Researcher: The target is the bacterial transcription antitermination protein RfaH: MILIMMKNIQNDNQNNQWFLVRCKNKQERRASLNLANQSIASYYPLINVVKMRRGKKQVIREPLFPGYIFVYIDPSSFLASKVANTFGVCGYVQFSGRPQVVPDTIVGDLKARACLVIDESIQFSEEMVVSGGKCKNMKEIFLEPEGERRSSILIDMLN

The starting design is an 83-residue minibinder: MTPEEIAEAIKDADLEEQKELAKELAKEYKKSDLYKKTVENNPDPYYLSEKILDDIIDYLKDDVDDYDILDELAEEALKEVLK

Backbone model:
């Protein structure tokens, strides 16, 4: 088992980049598990969102970016061709006919904020304070309670 | 009840009732033409179970918002299908 884990680390070479990958609706965890079975590293941030349901606060755990996952891979490698045919995966997100790269700094920033909570019941316009935000779009992501809007902000940020 | 109607009932149920409804969804799914086609198209047992899970998640995804609960119910339904 330890040897298998060490082989997974060997997939992390100096030509690896993060790519934005589209998943089937609500299958991000499944996609991540099936990618891991092929020794392909991936990351999809999860977040707790406080929502108002029938007048009560309810905590719902969901992906920060529903429908998307980050995949860490060398685009020239054999494994890169396997991603799109993995259960739960729809394919690479493309911009101008090329797979969309996610800068390492953005992934690092998301990992640093993994413990934040988004609360739709505290929707204040200019007074919301989000600790640790580095850019406006990153700050907006952690203020937006609707996951589809968070994904749209991500895509705009990466354009 | 169709699997779709059972999934709609899951939306408003508590967790214990949701688990029972997931089992009923699995039983109705096994009677469906979709299940027959899924089995026919996937002779390898590993790929069959993944495609069944795909079908189950498709029934539940619009009615179960919490991803931890969705995973639990999908697993309950998958177990029932594979009995």
């Amino acid at each position: 088992m330890i040897l298998i884990m060490m082989k997974n680390i060997q997939n992390d070479n100096q030509n690896n980049q993060w790519f934005l990958v589209r998943c089937k609706n609500k299958q991000e965890r499944r996609a991540s598990l099936n990618l891991a079975n092929q020794s392909i590293a991936s990351y999809y941030p999860l977040i707790n969102v406080v929502k108002m349901r029938r007048g009560k606060k309810q905590v719902i755990r969901e992906p920060l970016f529903p429908g998307y996952i980050f995949v860490y891979i060398d685009p020239s490698s054999f494994l890169a061709s396997k991603v799109a045919n993995t259960f739960g995966v729809c394919g690479y997100v493309q911009f101008s006919g090329r797979p969309q790269v996610v800068p390492d700094t953005i992934v690092g920033d998301l990992k640093a904020r993994a413990c934040l909570v988004i609360d739709e019941s505290i929707q204040f316009s200019e007074e919301m304070v989000v600790s640790g935000g580095k850019c406006k779009n990153m700050k907006e992501i952690f203020l937006e309670p609707e996951g589809e809007r968070r994904s749209s902000i991500l895509i705009d940020m990466l354009n | 009840m169709t699997p779709e109607e059972i999934a709609e009932a899951i939306k408003d149920a508590d967790l214990e009732e949701q688990k029972e409804l997931a089992k009923e969804l699995a039983k109705e799914y096994k009677k469906s033409d979709l299940y027959k086609k899924t089995v026919e198209n996937n002779p390898d047992p590993y790929y069959l179970s993944e495609k069944i899970l795909d079908d189950i998640i498709d029934y539940l995804k619009d009615d179960v918002d919490d991803y931890d609960i969705l995973d639990e119910l999908a697993e309950e339904a998958l177990k029932e299908v594979l009995k």

Where do they meet?

Modeller: Binder helices 4 and 5 and their connecting loop cover a basic stretch of the target that includes Lys26, Arg29 and Arg30. Helix 4 also reaches target Phe87, while the loop and helix 5 meet the target strand around Arg61. All structures and outcomes here are computed, not measured, and may be mistaken.

Researcher: What does p.Asp54Glu/p.Ile57Ser do to the binder?

Modeller: It ranks lower than the start. On helix 4, Asp54 forms salt bridges with target Lys24 and Arg30 and a hydrogen bond to target Gln27, against which Ile57 rests. The variant cannot be placed reliably, so either the longer acid or the loss of hydrophobic bulk could be responsible.

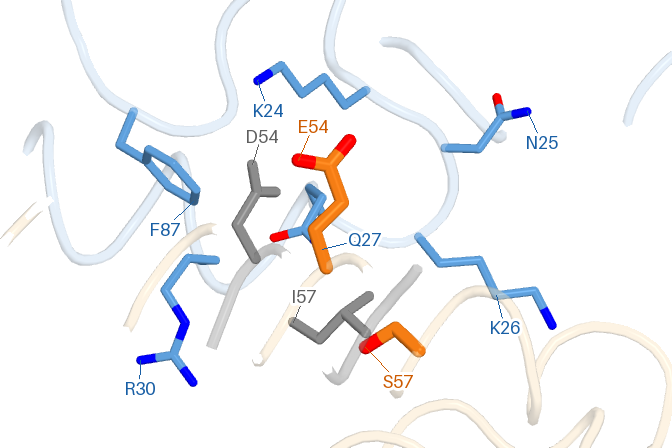
The p.Asp54Glu/p.Ile57Ser sites near target Lys24, Gln27 and Arg30, with old side chains gray, new ones orange and target residues blue. Dashes in these pictures mark polar contacts in a single prediction; some don't hold up in repeat predictions, and the text doesn't count them.

Researcher: And p.Asp14Glu/p.Glu50Gln?

Modeller: This pair is predicted to be advantageous and becomes the current lead. On helix 4, Gln50 replaces the salt bridge to target Arg30 with a hydrogen bond and packing, keeping the backbone hydrogen bond and the contact with target Phe87. Loop position 14 has no lasting target contact either way, so Gln50 is the likelier contributor, though it is not tested alone.

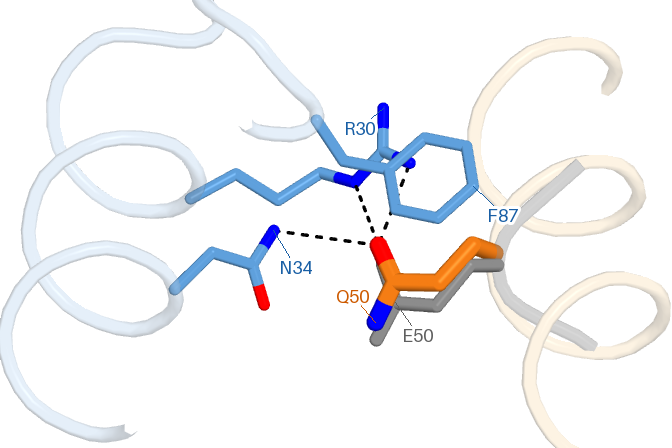
The p.Glu50Gln site beside target Arg30, Asn34 and Phe87.

Researcher: How does p.Leu70Phe fare?

Modeller: It ranks higher and is carried forward. Both side chains lie against target Lys26 from helix 5, and the ring may offer a broader surface to the lysine's hydrocarbon stem. The gain comes despite binder Asp54 losing its links to target Lys24 and Gln27.

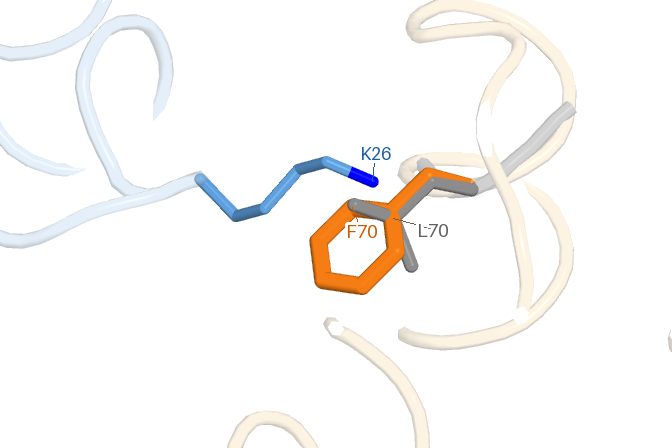
The p.Leu70Phe site with target Lys26.

Researcher: What about p.Gln50Met/p.Ile57Trp/p.Asp71Glu?

Modeller: That variant is far inferior by the score. In the current lead, Gln50 hydrogen-bonds to target Arg30, Ile57 touches target Gln27, and Asp71 on helix 5 rests against target Arg29. Methionine lacks the polar amide and tryptophan may crowd its site, but without a trustworthy model of the complex, the cause stays open.

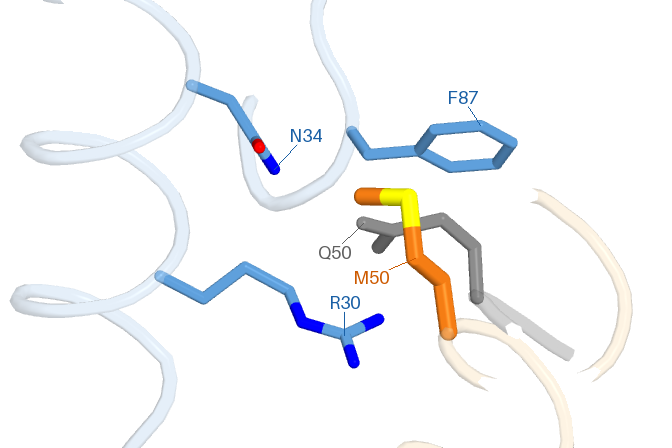
The p.Gln50Met site near target Arg30, Asn34 and Phe87.

Researcher: What happens with p.Ile57His/p.Val64Lys?

Modeller: It ranks lower. His57 adds a hydrogen bond to target Gln27, Lys64 keeps the loop's backbone bond to target Lys26, and binder Tyr46 gains a bond to target Asn34. However, binder Asp66 and Tyr67 lose their hydrogen bonds to the backbone of target Arg61, and binder Lys61 stops packing against Lys26. Those losses may outweigh the additions.

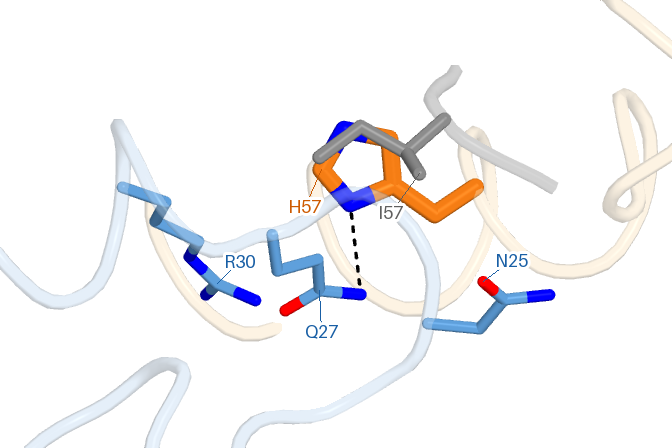
The p.Ile57His site among target Asn25, Gln27 and Arg30.

Researcher: And p.Tyr46Asn?

Modeller: It is predicted to be tolerated, ranking about level, so the current lead stays. Tyr46 on helix 4 leans on target Phe87, whereas asparagine finds no stable partner. That aromatic contact appears dispensable.

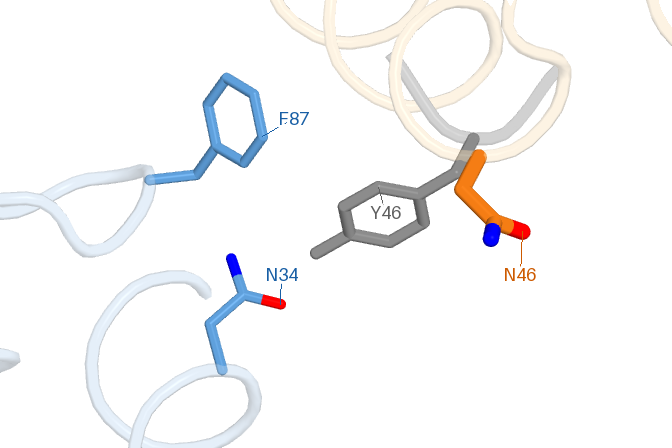
The p.Tyr46Asn site with target Asn34 and Phe87.

Researcher: How about p.Tyr46Phe/p.Gln50Arg/p.Lys61Gln?

Modeller: The combination is predicted to be severely damaging. Arg50 bonds to the backbone of target Asn85 instead of to target Arg30, and binder Asp54 loses its Arg30 salt bridge while gaining a bond to target Gln27. Phe46 and Gln61 lose touch with target Phe87 and Lys26, respectively. Repulsion between the arginines is plausible, though the mutations cannot be separated.

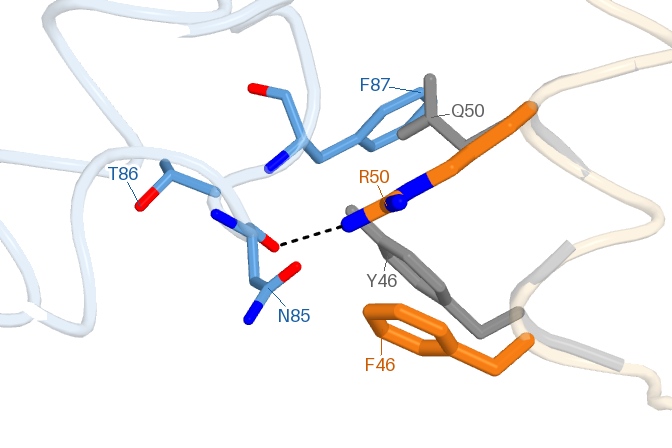
The p.Tyr46Phe/p.Gln50Arg sites near target Asn85, Thr86 and Phe87, with the old binder overlaid on the new pose.

Researcher: What does p.Phe70Tyr do?

Modeller: The ranking is essentially unchanged, and Phe70 stays. Tyrosine covers target Lys26 as phenylalanine does, so the hydroxyl seems to add little. Elsewhere, binder Tyr46 gains a hydrogen bond to target Asn34, and binder Lys61 loses its packing against Lys26.

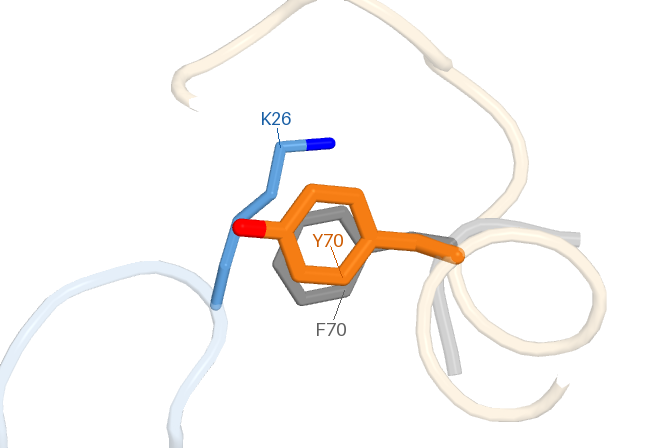
The p.Phe70Tyr site beside target Lys26.

Researcher: And p.Gln50Ile/p.Tyr67Thr?

Modeller: This variant ranks far lower. Tyr67 on helix 5 nestles among target Lys26, Glu28, Leu46 and Pro63, hydrogen-bonding to Glu28 and to the backbone there and at Arg29. Threonine keeps the backbone pairing with target Arg61 and touches Arg61 and Glu62, but loses the rest. Ile50 also gives up the side-chain hydrogen bond to target Arg30, so both mutations may contribute.

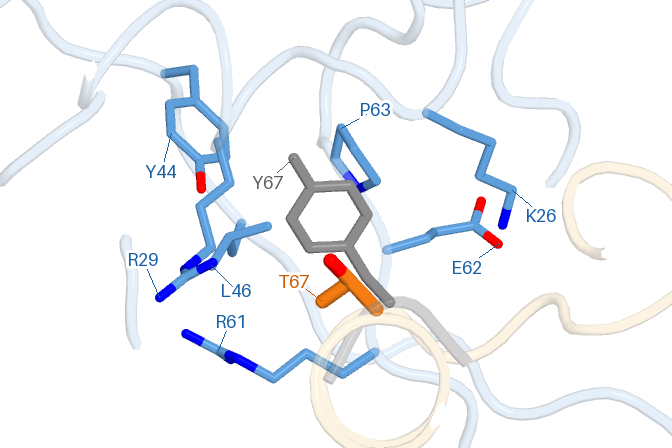
The p.Tyr67Thr site with target Lys26, Arg29, Leu46, Arg61 and Pro63.

Researcher: What comes of p.Gln50Thr/p.Val64Phe/p.Asp71Asn?

Modeller: By the score, it is far inferior. The replaced residues engage target Arg30 and Phe87, Lys26, and Arg29, respectively. No dependable arrangement emerges for the variant, so contacts cannot show which mutation matters.

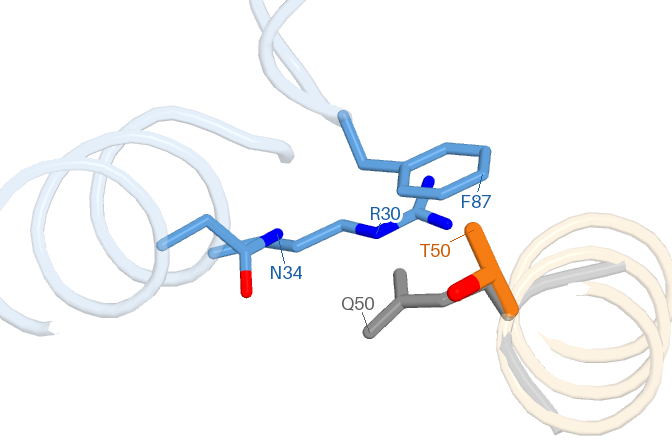
The p.Gln50Thr site near target Arg30, Asn34 and Phe87, with the variant overlaid on the earlier design's pose.

Researcher: How does p.Phe70His compare?

Modeller: It is predicted to be damaging. Histidine still touches target Lys26, but its smaller, more polar ring may cover the lysine less well than phenylalanine or tyrosine. Binder Lys51 gains contact with target Phe87, while binder Asp12 loses a salt bridge to target Arg54, Lys61 its packing against Lys26, and Asp66 its bond to the target Arg61 backbone.

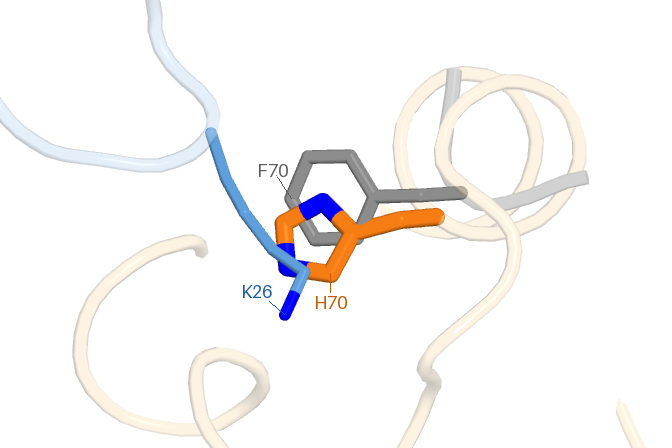
The p.Phe70His site next to target Lys26.

Researcher: What about p.Ile57Glu?

Modeller: It ranks lower. Glutamate trades packing against target Gln27 for a salt bridge with target Arg30. Binder Asp54 gains a hydrogen bond to Gln27, and binder Lys61 loses its packing against target Lys26. The new charge pair apparently does not repay the lost nonpolar contact.

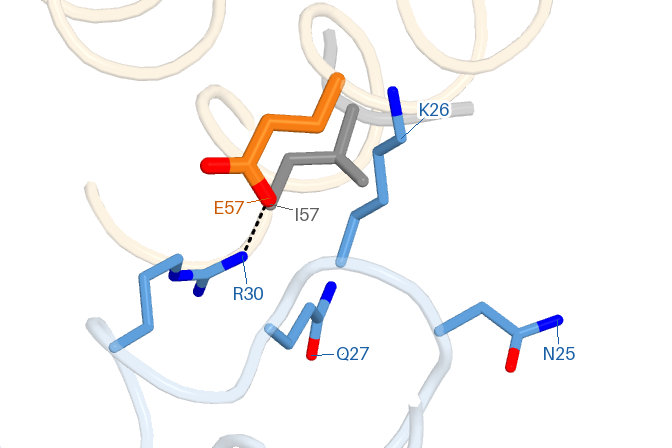
The p.Ile57Glu site among target Asn25, Lys26, Gln27 and Arg30.

Researcher: And p.Ile57Val?

Modeller: This mutation is predicted to be highly damaging. Valine still touches target Gln27, but the binder shifts on the target, and its Asp68 loses a salt bridge with target Arg61. Isoleucine's extra carbon may help seat helix 4, with effects reaching helix 5.

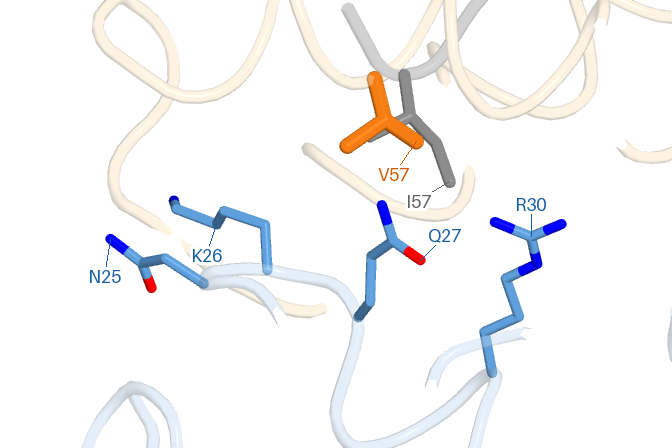
The p.Ile57Val site with target Asn25, Lys26, Gln27 and Arg30.

Researcher: How does p.Val64Ile fare?

Modeller: It ranks about the same and is not adopted. Both residues hydrogen-bond to target Lys26 through the backbone, which probably explains why a slightly larger side chain matters little.

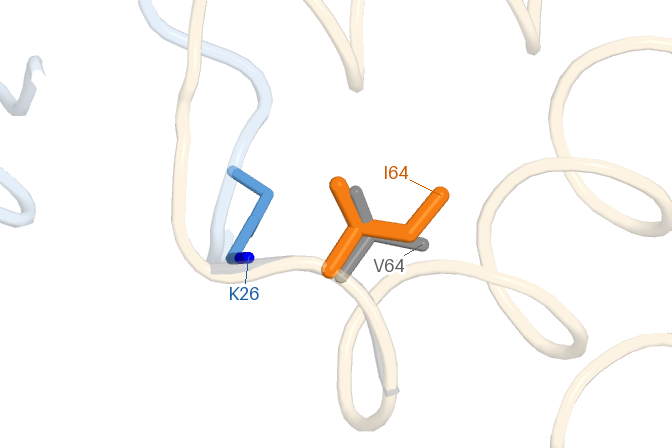
The p.Val64Ile site beside target Lys26.

Researcher: What happens with p.Gln50Glu/p.Phe70Leu/p.Asp71Tyr?

Modeller: The set is predicted to be tolerated, without displacing the current lead. Glu50 restores the salt bridge to target Arg30 and bonds to target Asn34, Leu70 still touches target Lys26, and binder Asp54 regains target Lys24 and Gln27. Tyr71 extends its packing from target Arg29 to Arg30 and bonds to the Lys26 backbone. It may thereby offset the two reversions to starting residues.

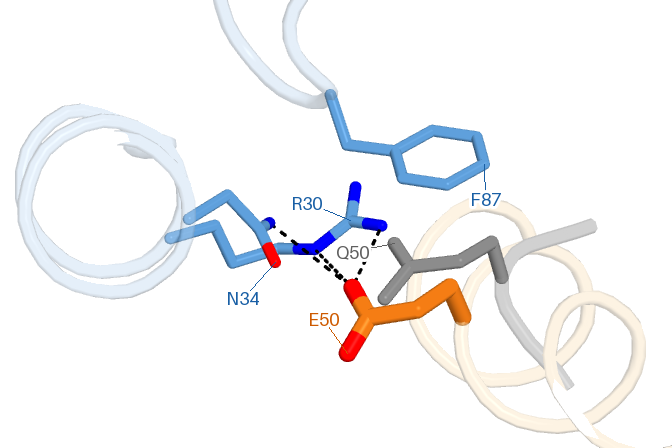
The p.Gln50Glu site near target Arg30, Asn34 and Phe87.

Researcher: And p.Asp71Asn alone?

Modeller: It ranks far higher and becomes the current lead. Aspartate and asparagine both rest against target Arg29, so the contacts do not explain the gain. The starting salt bridge here is already absent in the preceding lead, and a neutral amide may cost less to shield from water. The result also suggests that Thr50, Phe64 or both account for the poor ranking of the earlier variant containing Asn71.

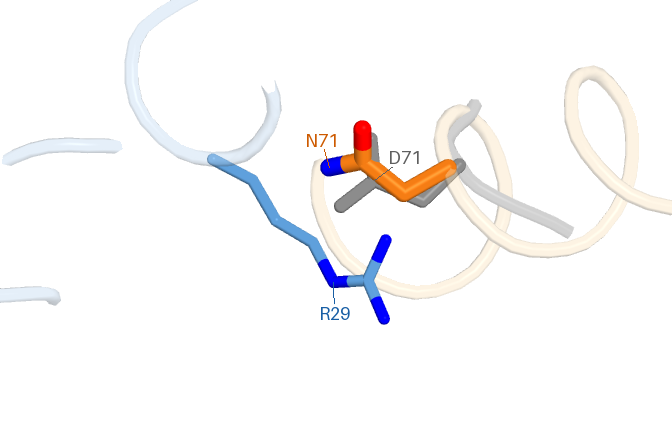
The p.Asp71Asn site with target Arg29.

Researcher: What about p.Lys61Gln/p.Asp63Tyr/p.Glu75Asp?

Modeller: This variant is superior by the score and is carried forward. Gln61 on helix 4 keeps the backbone bond to target Lys26 and adds a hydrogen bond to target Asn25. On helix 5, Asp75 forms a salt bridge with target Arg29, which Glu75 only grazes. Loop position 63 makes no persistent target contact before or after. Either new interaction could help, but no mutation is isolated.

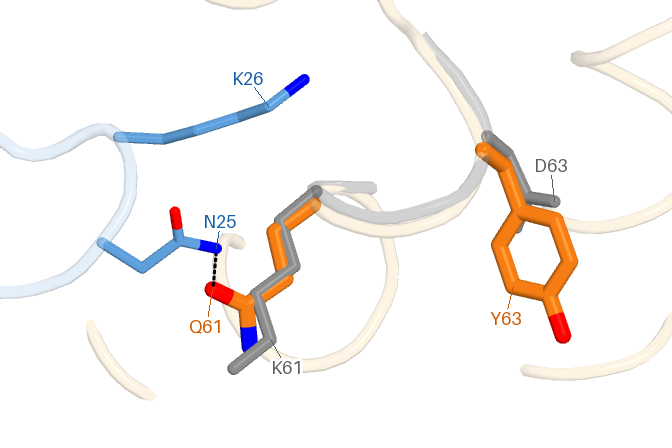
The p.Lys61Gln/p.Asp63Tyr sites with target Asn25 and Lys26.

Researcher: Which design is best overall?

Modeller: That last variant, which ranks far higher than the start and has a confidently predicted interface. It carries p.Asp14Glu/p.Glu50Gln/p.Lys61Gln/p.Asp63Tyr/p.Leu70Phe/p.Asp71Asn/p.Glu75Asp.

Its sequence is: MTPEEIAEAIKDAELEEQKELAKELAKEYKKSDLYKKTVENNPDPYYLSQKILDDIIDYLQDYVDDYDIFNELADEALKEVLK

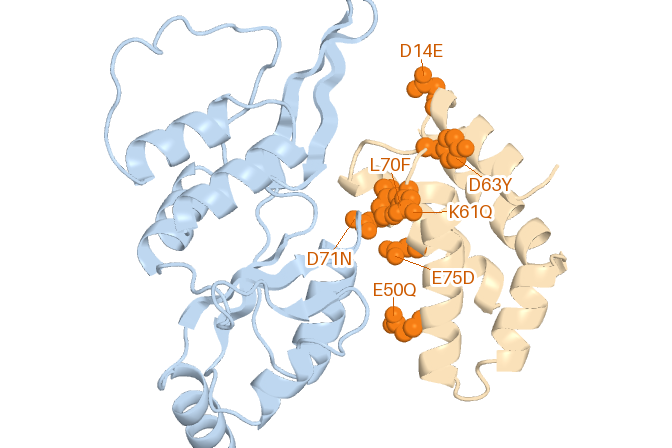
The whole final complex, with the target pale blue, the binder pale orange and side chains that differ from the start as orange spheres.

Researcher: What does this target want from a binder?

Modeller: On helix 4, the predictions favor Gln50 and Asp54 as polar partners for target Arg30, with Leu53 packed against it and Tyr47 against target Phe87. They favor isoleucine at 57 beside target Gln27, where even valine ranks far lower. Binder positions 61 and 64 hold target Lys26 through their backbones, and glutamine at 61 can also reach target Asn25.

On helix 5, they favor Tyr67 for its packing and hydrogen bonds, phenylalanine or tyrosine at 70 over target Lys26, and neutral asparagine at 71 beside target Arg29. Binder aspartates 65, 68 and 75 pair with target Arg53, Arg61 and Arg29, respectively. Positions 46 and 64 allow some variation.

The predictions argue against histidine at 70 and against replacing Ile57. Methionine, arginine, isoleucine or threonine at 50 and threonine at 67 also look unfavorable, though each appears only alongside other mutations. Basic as this site is, an extra acid is no sure gain, and the predictions favor salt bridges that leave the existing packing in place.